# Side-chain changes in a minibinder against FlgB

The binder covered a largely hydrophobic surface of the clostridial flagellar basal body rod protein FlgB, formed by the N-terminal tail, the helix that follows it and a helical stretch near the C-terminus. Acidic side chains lay among the nonpolar ones. The 80-residue binder met this surface with helices 1 and 3. All structures and binding outcomes described here were computational predictions, not measurements.

Target sequence: MPLFDDRAVGALERGMDAMWLKQQVASHNIANVETPGYKAKKVEFKDVLRDTAQGPERLAKPVVEEDRDTQARPDGNNVQVEKEELELWKAYTQYSALTMRMSGKLSTLRYVINNTGK

Starting design: DDDDDLPRVLRRFLYRMLKPVEKVALNPNPTKKDVVEAIKEILRIAEESDSPKIKFMAKILIRFVLDIYKEAKKLQEALQ

Co-folded model of the target and the binder:
Amino acid sequence: MPLFDDRAVGALERGMDAMWLKQQVASHNIANVETPGYKAKKVEFKDVLRDTAQGPERLAKPVVEEDRDTQARPDGNNVQVEKEELELWKAYTQYSALTMRMSGKLSTLRYVINNTGK
Amino acid sequence: DDDDDLPRVLRRFLYRMLKPVEKVALNPNPTKKDVVEAIKEILRIAEESDSPKIKFMAKILIRFVLDIYKEAKKLQEALQ
């Protein structure tokens, strides 16, 4: 049996899809840093419950929304390149949290595997 | 080439690139050589595709291997 079961692979895939979307959104914002009136887009995560064979599971579903919180310059554009770079760094941090939770499961499996010869 | 098959292709690449990650994760005392070999294999698999998303996935999984190695070395130091 593979170490990464279908549920683990699905969680990794969803995390990577969210990070991919964040990268695409950040790239588009930066490409429009000089576009008058442009409003930066942001990726927000909305929790949805999805029934699985193991019971309800919370899924963080990414949604693209307009950033209405960052104050715009006089031309109406509110893109800040440093903020976009920070959001990408935060996405990698969130991925690290996902892999740390999975590392806890891996430690349990590693213990079981290492004790099969006892 | 089929739109219905794209998610399956991406998932197949993810399964394949996870195998070298798994090898490091199951090693209680991985070495730098083990990490380099895992990274090389991830990159080899990613190069079979022109997809920017698969290359992005490879980059993420390389970070995962590095994080696994760091945690393994921390545990080894704590137990010695």

Each round applied changes to the running best, initially the starting design. Changes always refer to binder residues.

## Round 1: R11Q and L18Q

In binder helix 1, R11 formed a salt bridge with target E13, and L18 rested against target F4 and L12. With glutamine at both positions, the variant underperformed greatly in silico. It could not be placed reliably on the target, so its contacts were unknown. Losing a charge pair, putting an amide in a nonpolar patch, or both may have been responsible.

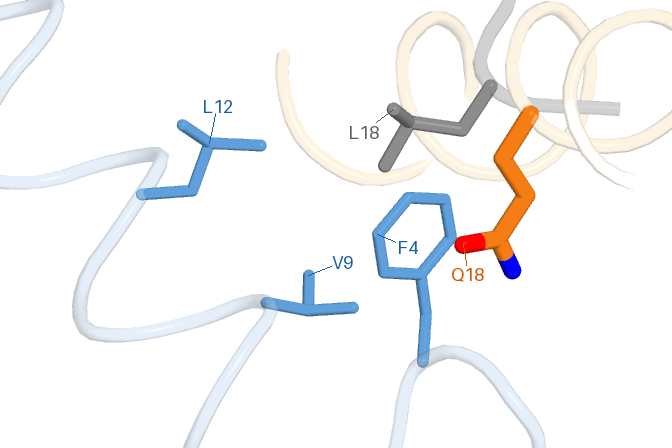
L18Q beside target F4, V9 and L12, with the old side chain in gray, the new one in orange and target residues in blue. Only one of the repeated predictions is pictured each time, with dashes for its possible hydrogen bonds; the text counts only contacts that most of the models share.

## Round 2: F56Y and F64D

In binder helix 3, F56 contacted target M19, W20 and Q23, while F64 met target F4, L12 and T99. The modelled interface deteriorated sharply, leaving no dependable binding geometry. Burying a carboxylate at position 64 seemed the likelier cause, although the tyrosine was not tested separately.

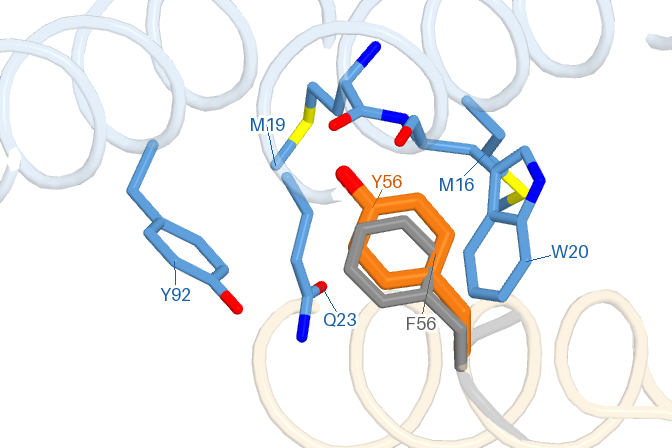
F56Y, overlaid on the earlier design's pose, near target M19, W20 and Q23.

## Round 3: P52Q and K53I

Binder P52 grazed target W20, and binder K53 lay against the same ring while pairing with target D17. A large predicted loss followed, and the binder's position became uncertain. Isoleucine cannot form the salt bridge, and replacing proline may also have altered this end of helix 3.

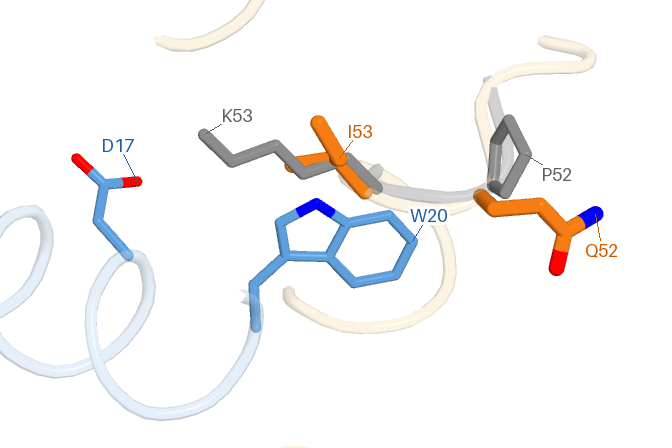
P52Q and K53I, superimposed on the earlier pose, with target D17 and W20.

## Round 4: R11N and L18F

These changes replaced the binder's charge partner for target E13 and the leucine beside target F4 and L12. The variant fell far short of the running best in silico and had no well-defined placement. Phenylalanine preserved hydrophobicity, so its bulk or the missing salt bridge could explain the result.

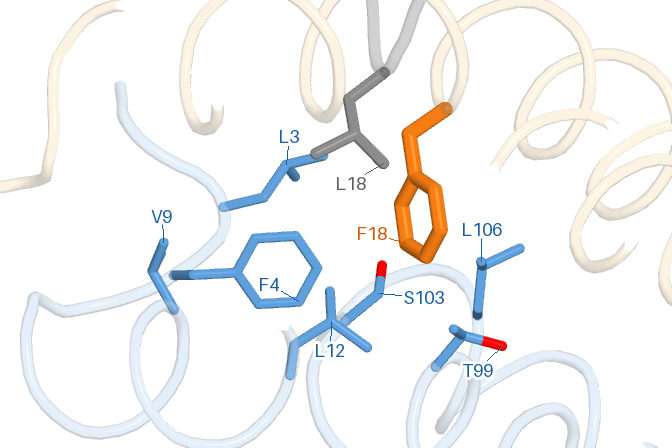
L18F among target residues including F4, V9, L12 and L106.

## Round 5: P7R and K53M

Binder P7 made only slight contact with target E13, whereas binder K53 engaged target D17 and W20. The predicted loss was large, and no trustworthy contacts emerged. Methionine resembles lysine in length but lacks its charge, which suggested a role for the salt bridge, though P7R may have contributed.

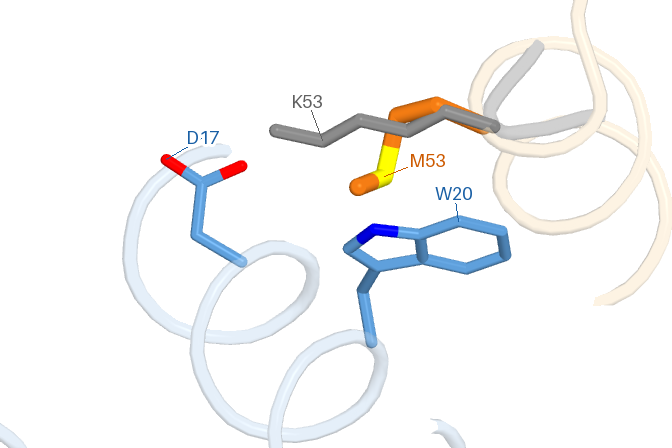
K53M, mapped onto the earlier pose, next to target D17 and W20.

## Round 6: L26W and L61R

Binder L26 touched target L3 in the tail, and binder L61 touched target M16. The modelled interface deteriorated severely. With the complex unresolved, the cause could only be inferred: arginine brought charge to a nonpolar contact, and tryptophan may have crowded the tail.

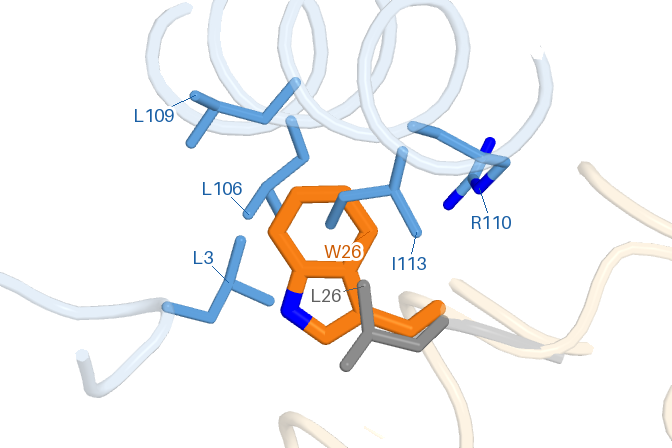
L26W, overlaid on the earlier pose, near target L3, L106, L109, R110 and I113.

## Round 7: L18Y and L61F

Aromatic rings replaced binder L18, which adjoined target F4 and L12, and binder L61, which adjoined target M16. In silico, this pair underperformed by a wide margin. No reliable arrangement was predicted, perhaps because one or both rings exceeded the space that leucine had filled.

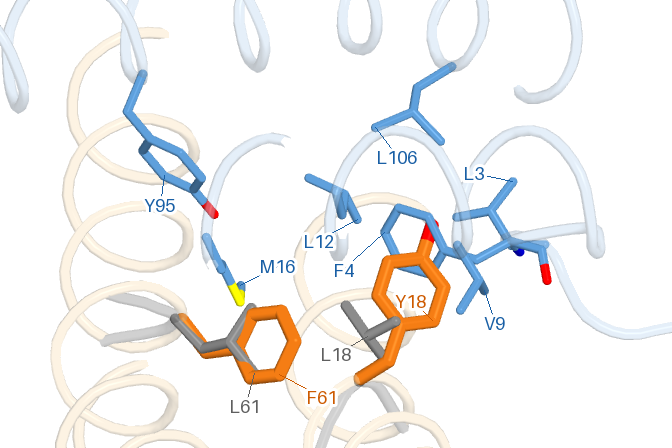
L18Y and L61F, superimposed on the earlier pose, with target residues including F4, L12 and M16.

## Round 8: F64L and D67A

Binder F64 sat against target F4, L12 and T99, and binder D67 lightly brushed that threonine. The modelled interface was about as good as before, and the changes were not retained. Binder L64 kept target F4 and T99 but lost L12, while binder A67 made a backbone hydrogen bond with target S103. Leucine apparently preserved enough nonpolar contact, although opposing effects could have cancelled.

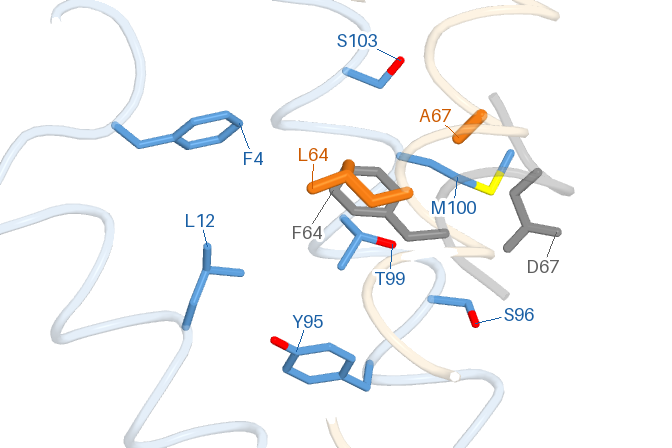
F64L and D67A with target residues including F4, L12, T99 and S103.

## Round 9: L26K and I60L

Binder L26 contacted target L3, and binder I60 lay among target M16, M19, Y92 and Y95. The variant outperformed the starting design in silico and became the running best. Binder K26 hydrogen-bonded to the backbone of target M1. Binder L60 kept target M16 and Y95 and added a backbone hydrogen bond with the latter. Lysine's reach toward the exposed tail, leucine's different branching, or both may have helped.

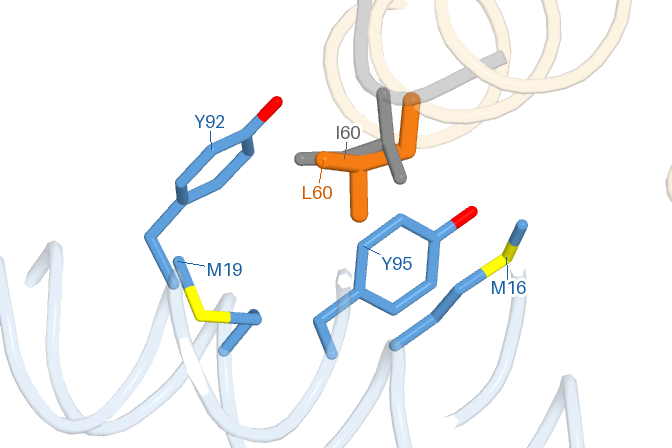
I60L among target M16, M19, Y92 and Y95.

## Round 10: E22R and K53T

Binder E22 lay along target L3 and F4, hydrogen-bonding to the L3 backbone, while binder K53 contacted target D17 and W20. Changing both brought a large predicted loss and left the binding geometry undetermined. Arginine cannot stand in for glutamate as a hydrogen-bond acceptor, and threonine is short and uncharged, so either change could have removed an anchor.

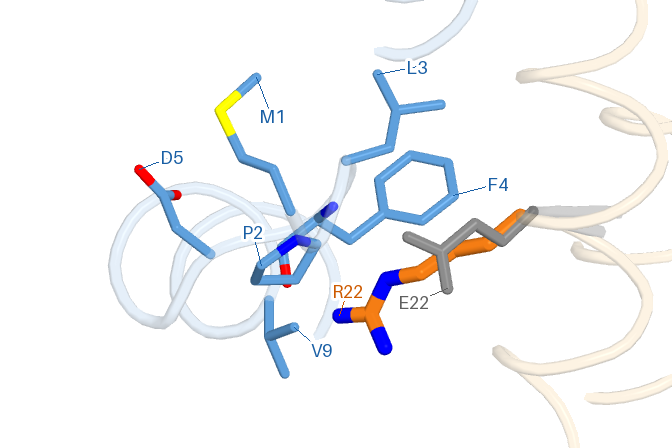
E22R, mapped onto the earlier pose, near target M1, P2, L3, F4 and D5.

## Round 11: L60V and L61F

Binder L60 and L61 both touched target M16, and L60 also engaged target Y95. The modelled interface deteriorated greatly, and the new contacts could not be established. Shortening one side chain while enlarging its neighbour may have spoiled the fit around the methionine.

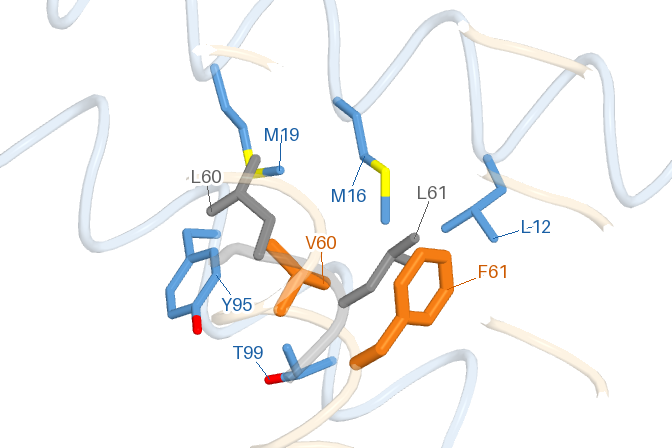
L60V and L61F with target L12, M16, M19, Y95 and T99.

## Round 12: L66K and D67A

Binder L66 had no persistent target contact, and binder D67 only skimmed target T99 and M100. The result was a predicted gain, and both changes joined the running best. Binder K66 remained off the interface, while A67 lightly touched target T99 and S103. These contacts did not explain the gain. D67A had also appeared in round 8, but with a different partner and background, so neither change could be credited alone.

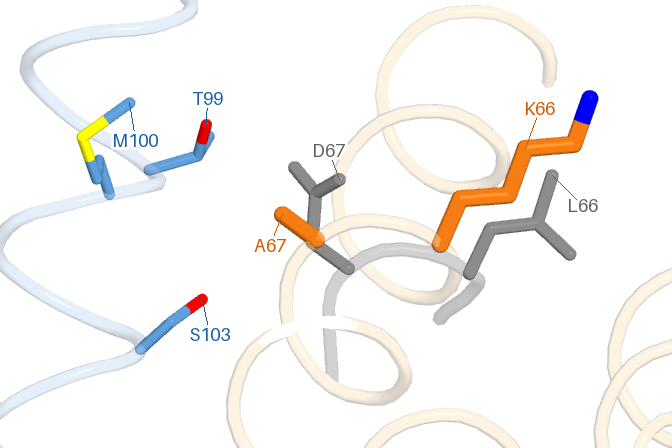
L66K and D67A with target T99, M100 and S103.

## Round 13: L43K and E71Y

Binder L43, in helix 2, made no lasting contact with the target, whereas binder E71 leaned on target S103. The variant underperformed heavily in silico. Binder K43 stayed off the target and Y71 reached target S103, G104 and S107, but binder P28 lost its contact with target N114. The tyrosine may have shifted this edge of the interface, or the lysine may have disturbed the binder's own packing.

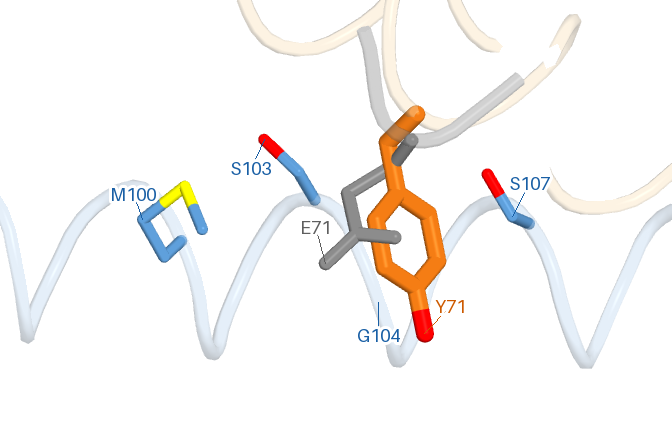
E71Y beside target M100, S103, G104 and S107.

## Round 14: L61V and F64L

In the running best, L61 contacted target M16, and F64 contacted target F4, L12, T99 and M102. There was no clear predicted gain or loss, so the running best stood. Binder V61 only grazed target M16 and Y95, and L64 kept its partners except target M102. Binder P28, P52 and L60 lost contact with target N114, W20 and Y92, respectively. Smaller nonpolar residues thus seemed tolerable despite sparser packing.

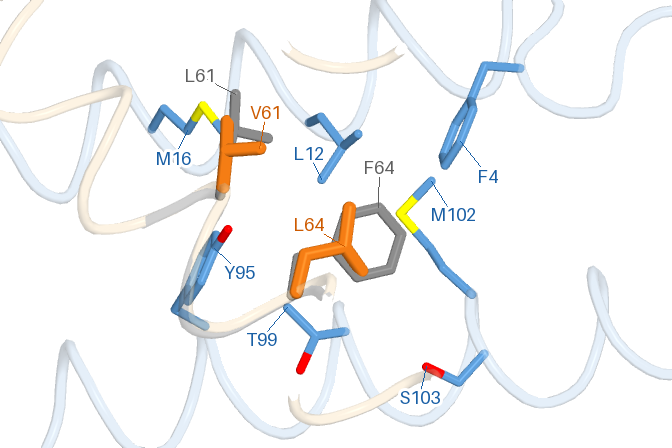
L61V and F64L with target residues including F4, L12, M16, T99 and M102.

## Round 15: K53L and F64T

Binder K53 paired with target D17 alongside W20, and binder F64 occupied the patch of target F4, L12, T99 and M102. The modelled interface deteriorated steeply, with no credible placement of the binder. The missing charge, the small polar threonine in a hydrophobic site, or both were plausible causes.

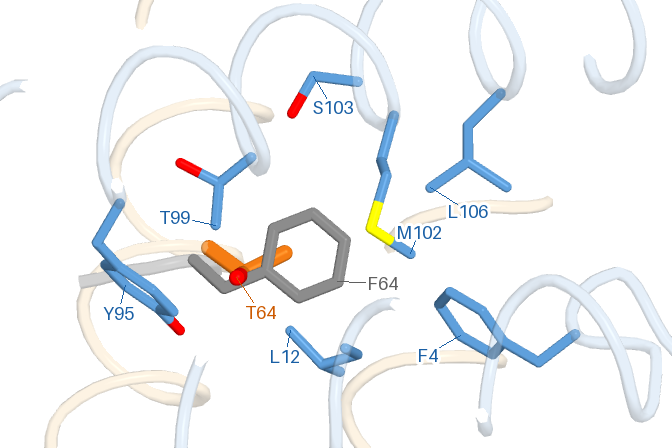
F64T, overlaid on the earlier pose, near target F4, L12, T99 and M102.

## Round 16: V9R and Y15R

Binder V9 lacked a stable target contact, while binder Y15 hydrogen-bonded to target D6 and rested on target V9. The variant roughly matched the running best in silico and was not carried forward. Binder R9 stayed off the interface, and R15 formed a salt bridge with target D6. That charge pair may have offset the loss of the tyrosine's contacts.

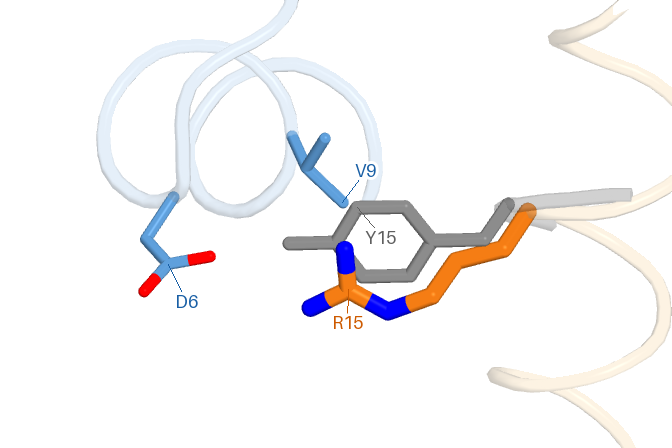
Y15R beside target D6 and V9.

## The design with L26K, I60L, L66K and D67A

The overall best design combined the changes from rounds 9 and 12, and it far outperformed the starting design in silico, with a confidently predicted interface.

Final design: DDDDDLPRVLRRFLYRMLKPVEKVAKNPNPTKKDVVEAIKEILRIAEESDSPKIKFMAKLLIRFVKAIYKEAKKLQEALQ

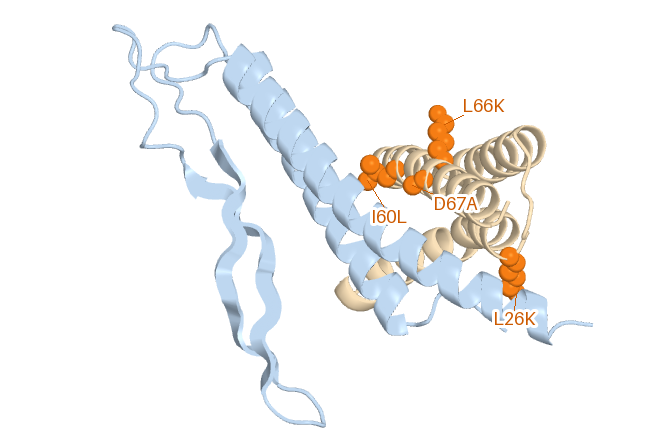
The final complex, with the target in pale blue, the binder in pale orange and side chains that differ from the start as orange spheres.

## What this target wants from a binder

The predictions favored a closely fitted hydrophobic centre. In the final model, binder L14, L18, V21 and F64 together covered target F4, V9 and L12. Binder M57, L60 and L61 gathered around target M16, with L60 also reaching target M19, Y92 and Y95, and binder F56 lay against target M19, W20 and Q23. Leucine suited positions 18 and 60, position 61 accommodated leucine or valine, and position 64 accommodated phenylalanine or leucine.

Around that centre, the predictions favored complementary polar groups: binder K53 opposite target D17, binder R11 opposite target E13, and tyrosine or arginine at binder position 15 opposite target D6. Binder E22 and K26 supplied an acceptor and a donor to the backbone of the target's tail.

Because changes came in pairs, the case against any single one remained an inference. Still, large predicted losses accompanied every removal of positive charge at binder position 53 or 11, as well as the charge reversal at 22. The predictions likewise argued against polar or charged side chains at 18, 61 and 64, and against aromatic rings in place of the leucines at 18 and 61.